Designing a nanobody against a bacterial zinc-binding protein

The target is a bacterial zinc-binding protein, or possibly one domain of it. The site spans two helical stretches and their adjoining loops, and the binder is a nanobody of 124 residues.

Target sequence: MSVQCACSAAPKLVFSCSGAADVGEIADQAVRLVSREGRGKMFCLAGIGGRVSGIMRSTEAASGIVAVDGCPLNCARKSLEEAGFTEFKHVQLAALGLNKGQSAVTQESIRLVADSVNAMLDAV

Starting nanobody: QVQLVESGGGLVQAGGSLTLSCVASGRTSSLLIMGWFRQAPGKEREFVAAIYSYSGRTNYADSVKGRFTISRDDAKNTVYLQMNSLKPEETAVYYCAAAKRFSREFPVEKVDYWGQGTQVTVSS

Modelled complex:
Amino acid sequence: MSVQCACSAAPKLVFSCSGAADVGEIADQAVRLVSREGRGKMFCLAGIGGRVSGIMRSTEAASGIVAVDGCPLNCARKSLEEAGFTEFKHVQLAALGLNKGQSAVTQESIRLVADSVNAMLDAV
Amino acid sequence: QVQLVESGGGLVQAGGSLTLSCVASGRTSSLLIMGWFRQAPGKEREFVAAIYSYSGRTNYADSVKGRFTISRDDAKNTVYLQMNSLKPEETAVYYCAAAKRFSREFPVEKVDYWGQGTQVTVSS
């Protein structure tokens, strides 16, 4: 197989919830870190909610999708599902031991979530 | 709800061409995929072609690649299937299909709406 002939593949996209609580901040900062590191591209969840055509187009073309939710309301997951996207990996911060109101926003907690997101990106 | 109405079927000589049309009405803004399936006598319904609403990406069954072209006219909510170099084994009822949920391959299980079908008969 000649992988060198395939120019840029469509990026893998990561959507973070926009929650204001500690776990929402951790989720947002982790996804920004992942995007800066280049393993996936942070994309606009609000554009999914609004059915913004460019965001929807890029999401249809994505090679994989990860949704990241800080709290149990699962706004990122639900927004994607409502827009018709059901095939994605999901990181829920509670599953990593980070619970709303009990999770300090630190470089350590952000790194923990970013590592989980990166592992999910490898699986998509 | 969404209604799909096919037209353009008929009798054609082997090697000939035929264009099918599918007009969608109702809540068509919810559709992420439109496409075509076909069912020959005594066989199961099989995928032919799909087109994606936002990206415009197209997919084809291997048996029709290079001979069939799917296209879309957004202003008319119409999807077309141009069938060239038709073979007798392509005799079947052709069904327009649509889905509200994204899937990369458009399997029959993901179809939310079906048309009534249009007969295509390819004579030798």

Numbering is sequential along each chain and follows no antibody scheme. All structures and shifts in binding described here are computed predictions, not measurements.

At the outset, the nanobody's CDR2 loop lies against the target helix bearing M56, R57 and E60, while CDR1 and CDR3 meet the target loop around G84. Each step alters the working design, the best one so far.

Step 1 is R101H, at a CDR3 arginine that rests on target G84. Predicted binding is about the same, so the arginine stays. Histidine also rests on G84, which suggests that this contact does not require a long, charged side chain.

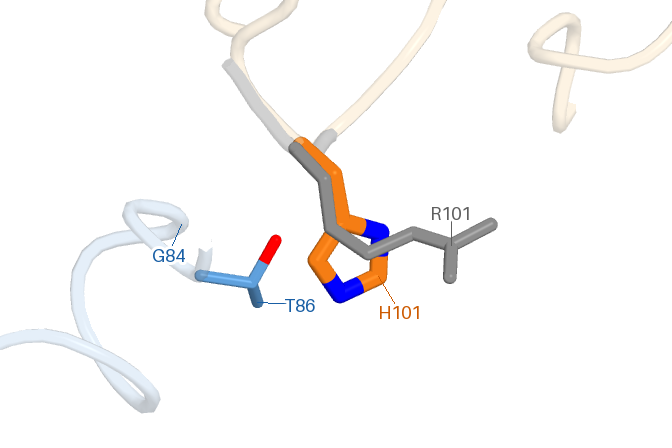
R101H is shown near target G84 and T86, with the old side chain gray, the new one orange and target residues blue. Only one of the repeated predictions is pictured each time, with dashes for its possible hydrogen bonds; the text follows the consensus of the predictions, so the two can differ.

Step 2 pairs S55R with F102M. In CDR2, S55 makes backbone and side-chain hydrogen bonds to target E60. In CDR3, F102 lies against target E60 and F85 and shares a backbone hydrogen bond with G84. The variant is a far poorer predicted binder and is dropped. It cannot be placed reliably on the target. Arginine may crowd the helix, or methionine may fit less well than a flat ring.

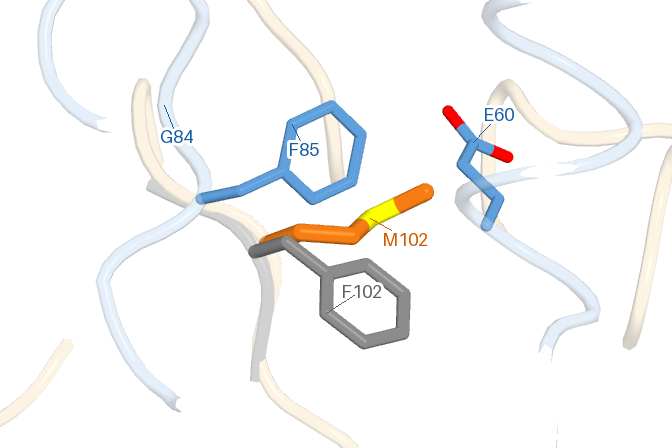
F102M is overlaid on the earlier pose, beside target E60, G84 and F85.

Step 3 combines S55I, at the serine bonded to target E60, with R104A, at a CDR3 arginine that hydrogen-bonds to the backbone of target A62. Predicted binding is much weaker, and neither change is kept. No trustworthy complex emerges. Both new side chains lack hydrogen-bonding groups, so either could be responsible.

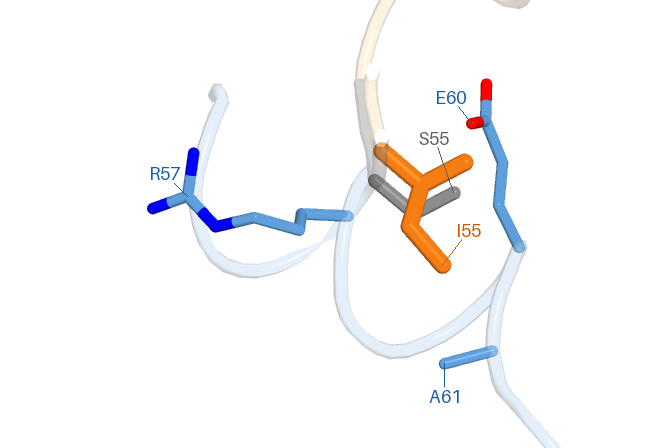
S55I appears with target R57, E60 and A61.

Step 4 makes Y54W and S55T in CDR2. Y54 lies across target S53, M56, R57 and E60, and both nanobody residues hydrogen-bond to E60. The pair is predicted to boost binding greatly and enters the working design.

Tryptophan keeps the tyrosine's partners, while threonine keeps the serine's hydrogen bonds and adds packing against target R57, E60 and A61. Elsewhere, nanobody L32 now meets target F85, and nanobody Y52 meets target E60. A broader ring and an extra methyl group plausibly cover the helix more closely without giving up the hydroxyl at 55, though the credit cannot be divided between them.

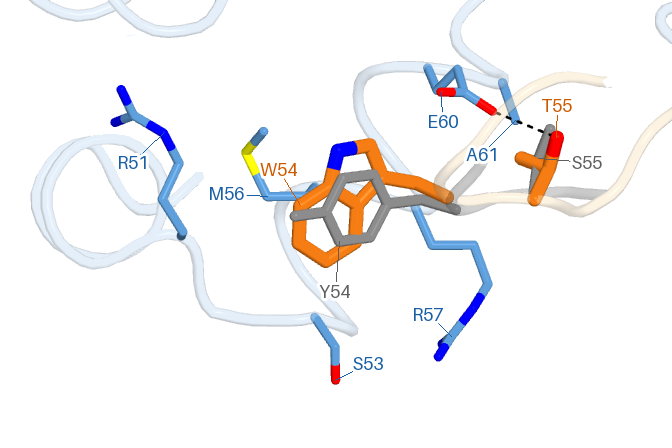
Y54W and S55T are shown with target R51, S53, M56, R57, E60 and A61.

Step 5 brings L32W and S53H. In CDR1, L32 sits against target G84 and F85, while the nanobody's S53 only grazes target E60. Predicted binding is far weaker, and the pair is discarded. There is no dependable structure to inspect, but tryptophan may be too bulky for the leucine's space, and histidine may also contribute.

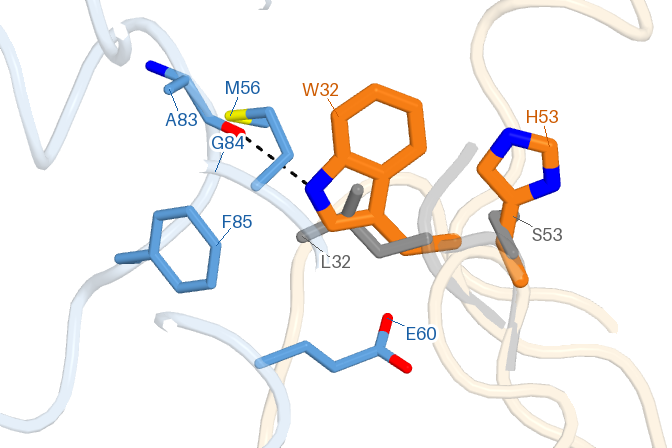
L32W and S53H appear with target M56, E60, A83, G84 and F85.

Step 6 is K100R, at a CDR3 lysine that just brushes target G84. The result is a comparable predicted binder, and lysine remains. Arginine's contact is equally faint, as might be expected when one positive residue replaces another at the rim.

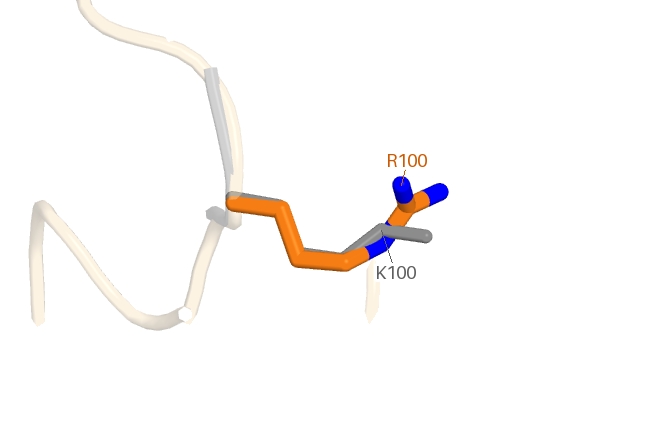
K100R is shown with no target residue near enough to draw.

Step 7 joins W54V and F102K, replacing the ring along the target helix and the ring against target E60 and F85. Together they are predicted to diminish binding sharply, so both rings stay. The variant's placement is uncertain. Valine probably covers too little of the helix, and lysine may bring charge into a space suited to a nonpolar group.

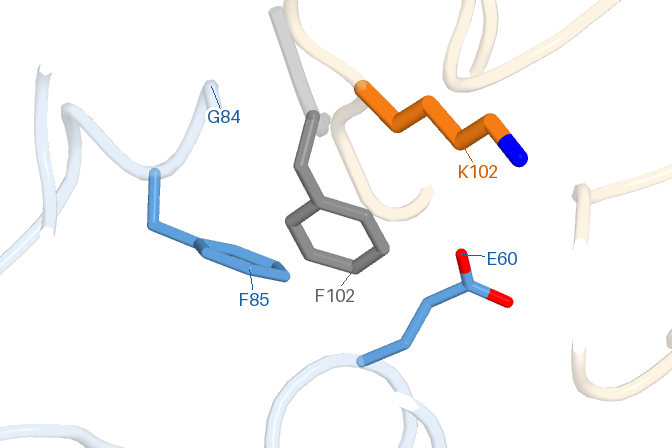
F102K is laid onto the earlier pose, with target E60, G84 and F85.

Step 8, Y52G, removes a CDR2 ring that leans on target E60. Predicted binding is weaker, and tyrosine is retained. Glycine hardly reaches E60, and nanobody T55 loses its packing against target R57. The ring therefore seems both to cover the glutamate and to support its own loop.

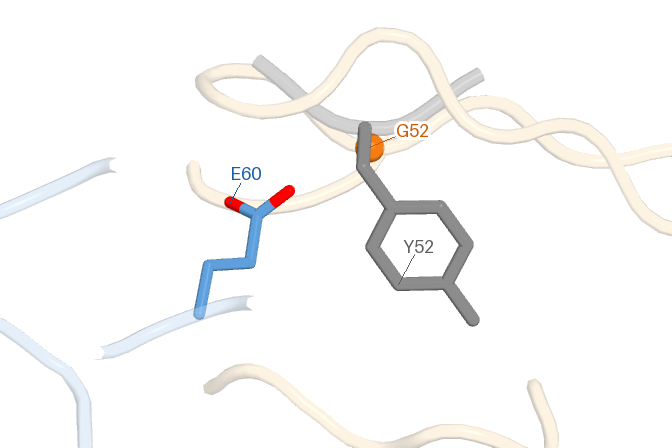
Y52G is shown beside target E60.

Step 9 makes W54D and T55Y, at the two residues that lie along the target helix and hydrogen-bond to its E60. This is a much poorer predicted binder and is set aside, with no clear binding arrangement. Aspartate gives up ring surface and may be repelled by E60, while tyrosine may not fit where threonine does.

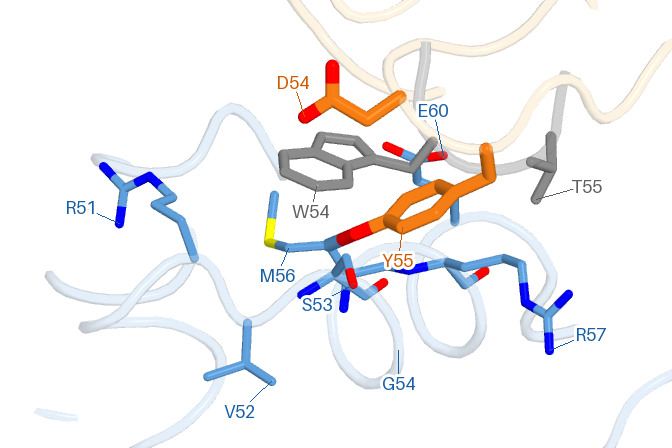
W54D and T55Y appear with target residues including S53, M56, R57 and E60.

Step 10 couples L32V with R57L. L32 contacts target G84 and F85, whereas the nanobody's own R57 has no consistent target partner. Predicted binding is much weaker, and the working design stands. Valine only skims target E60 and A83, and the new leucine finds no steady contact. The shorter side chain at 32 probably cannot reach the target loop, although an indirect effect of R57L is possible.

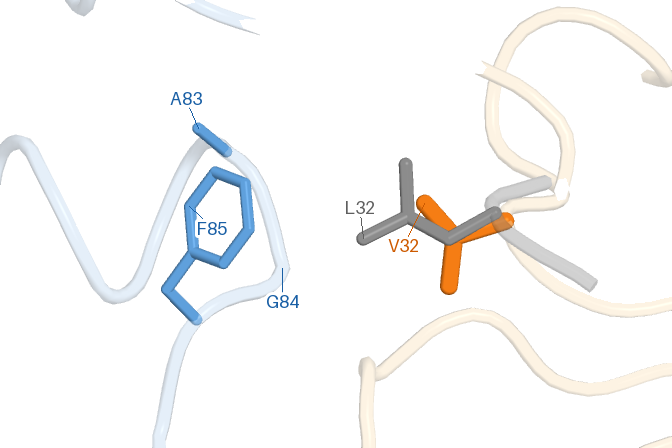
L32V is shown with target A83, G84 and F85.

Step 11 combines L32D, at that same leucine, with K110R, at a CDR3 lysine that forms a salt bridge with target E87. The pair is predicted to diminish binding greatly and is not adopted. The complex is too uncertain to read, but a carboxylate against target G84 and F85 would likely lose water without gaining a charged partner.

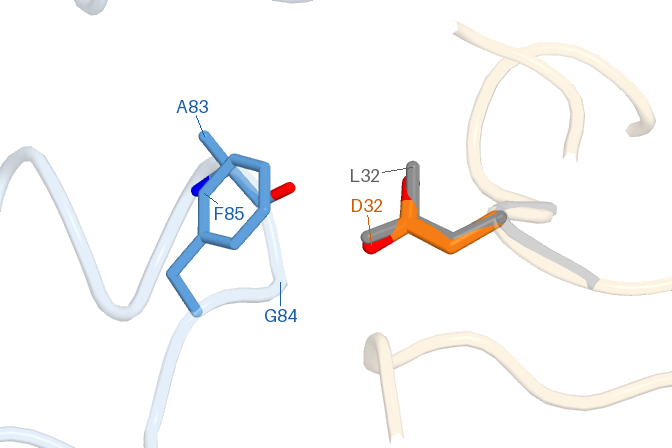
L32D is overlaid on the earlier pose, near target A83, G84 and F85.

Step 12 makes W54F and S103N. W54 spans target S53, M56, R57 and E60, while S103 in CDR3 lightly touches target E87. The variant is a poorer predicted binder and is dropped. Phenylalanine makes backbone hydrogen bonds to target R57 and E60 but no longer packs against E60, and nanobody L32 loses target F85. Asparagine remains marginal, so the smaller ring is the likelier cause.

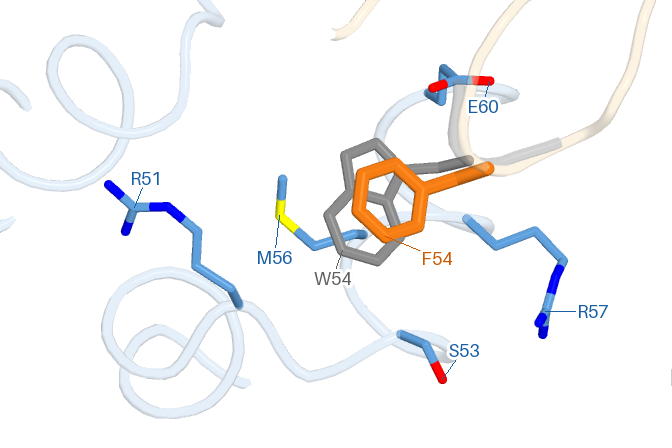
W54F appears with target R51, S53, M56, R57 and E60.

Step 13 is Y52W, at the tyrosine lying on target E60. Predicted binding is essentially unchanged, so tyrosine stays. Tryptophan makes the same contact. Taken with the glycine result, this suggests that a ring is useful here but that a larger one adds nothing.

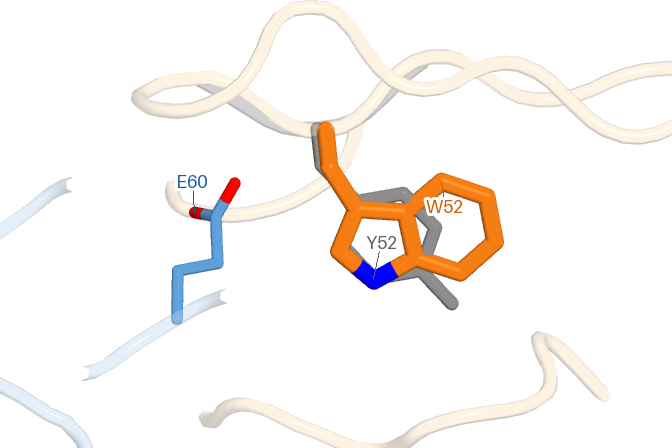
Y52W is shown beside target E60.

Step 14 makes K110R alone, at the lysine paired with target E87. Predicted binding holds level, and the change is not carried forward. Arginine preserves the salt bridge, so either positive residue appears to serve. This also points to L32D as the damaging change in step 11.

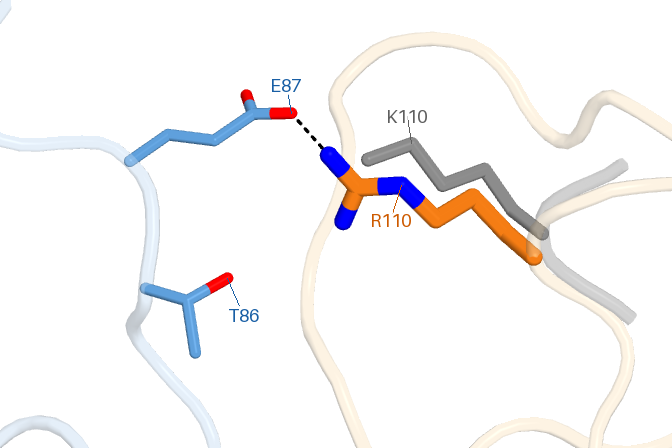
K110R appears with target T86 and E87.

Step 15 is R104N, at an arginine that now hydrogen-bonds to the backbone of target A62 and S63. The variant is a similar predicted binder, and arginine remains. Asparagine makes no lasting target contact, so those bonds seem to add little, perhaps because water can replace them. That casts suspicion on S55I in step 3, without isolating it.

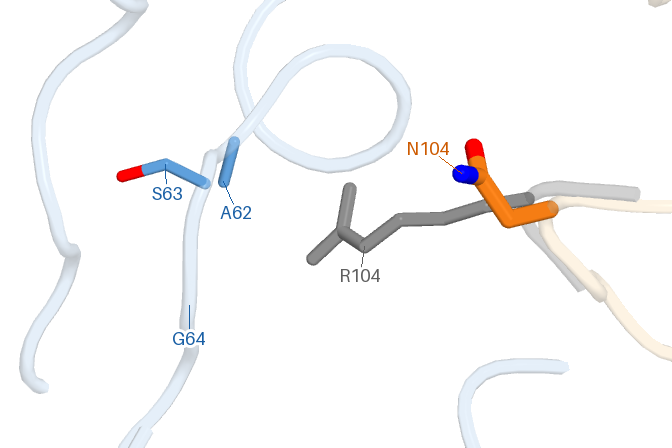
R104N is shown with target A62, S63 and G64.

Step 16 is S53K, at the nanobody serine that grazes target E60. Predicted binding is stronger, and lysine joins the working design. It too only grazes E60, so the contacts do not explain the gain. Longer-range attraction between the opposite charges is one possibility.

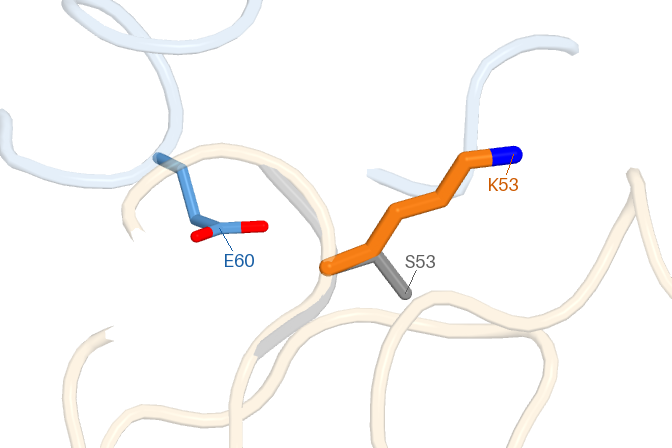
The nanobody change S53K appears beside target E60.

Step 17 is R101K, at an arginine that rests on target T86 in the current working design. Predicted binding hardly moves, and arginine is kept. Lysine also rests on T86, again suggesting that this position accepts several side chains.

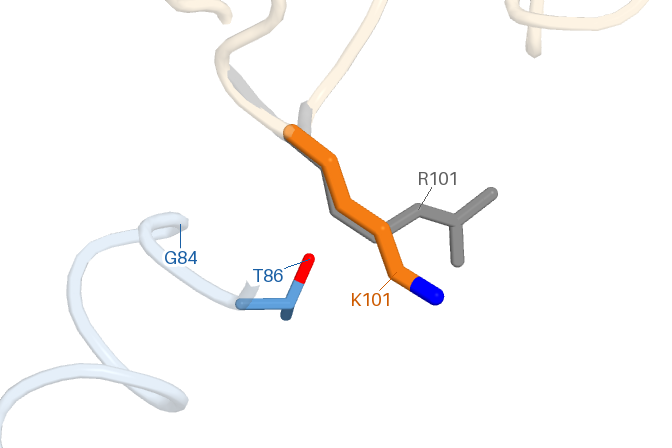
R101K is shown with target G84 and T86.

Step 18 pairs L32M with R101Y. At this point L32 lies against target G84, and R101 against target T86. The variant is a better predicted binder and becomes the working design. Methionine reaches both G84 and F85, and tyrosine covers both G84 and T86. A flexible nonpolar chain and a flat ring plausibly enclose this target loop more fully, but neither change is tested alone.

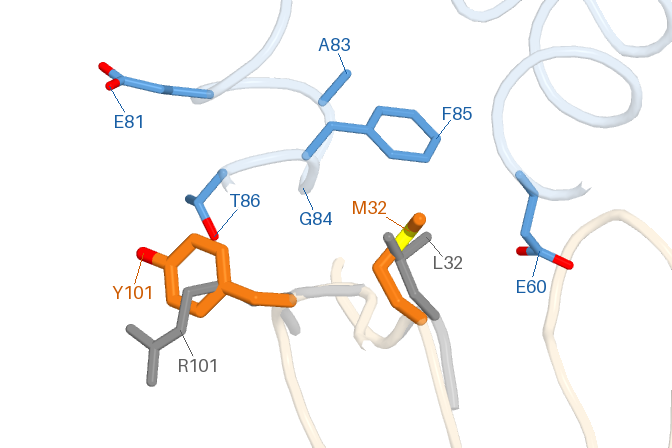
L32M and R101Y appear with target E60, E81, A83, G84, F85 and T86.

The best design overall carries L32M, S53K, Y54W, S55T and R101Y, and its predicted binding is far stronger than that of the starting nanobody.

Final nanobody: QVQLVESGGGLVQAGGSLTLSCVASGRTSSLMIMGWFRQAPGKEREFVAAIYKWTGRTNYADSVKGRFTISRDDAKNTVYLQMNSLKPEETAVYYCAAAKYFSREFPVEKVDYWGQGTQVTVSS

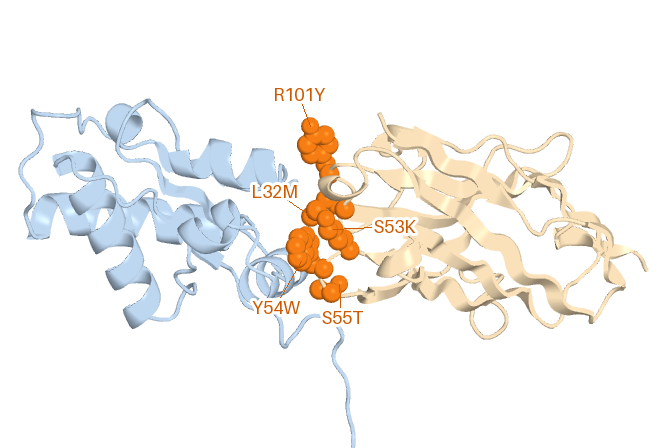
The whole final complex shows the target in pale blue, the nanobody in pale orange and the changed side chains as orange spheres.

The predictions favor a binder that covers both the target helix around E60 and the target loop from G84 to E87. On the helix, they favor a ring at nanobody position 52, lysine at 53, and tryptophan at 54 together with a small, hydrogen-bonding threonine at 55. On the loop, they favor leucine or methionine at nanobody position 32, with methionine alongside tyrosine at 101 faring best. Nanobody F102 links the two patches, and either lysine or arginine at 110 pairs with target E87. Nanobody positions 100 and 104 appear more forgiving.

The predictions argue against removing the ring at 52, shrinking the one at 54, or putting aspartate at 32. With less certainty, because these changes come only in pairs, they also disfavor larger residues than threonine at 55, valine or tryptophan at 32, and loss of the ring at 102.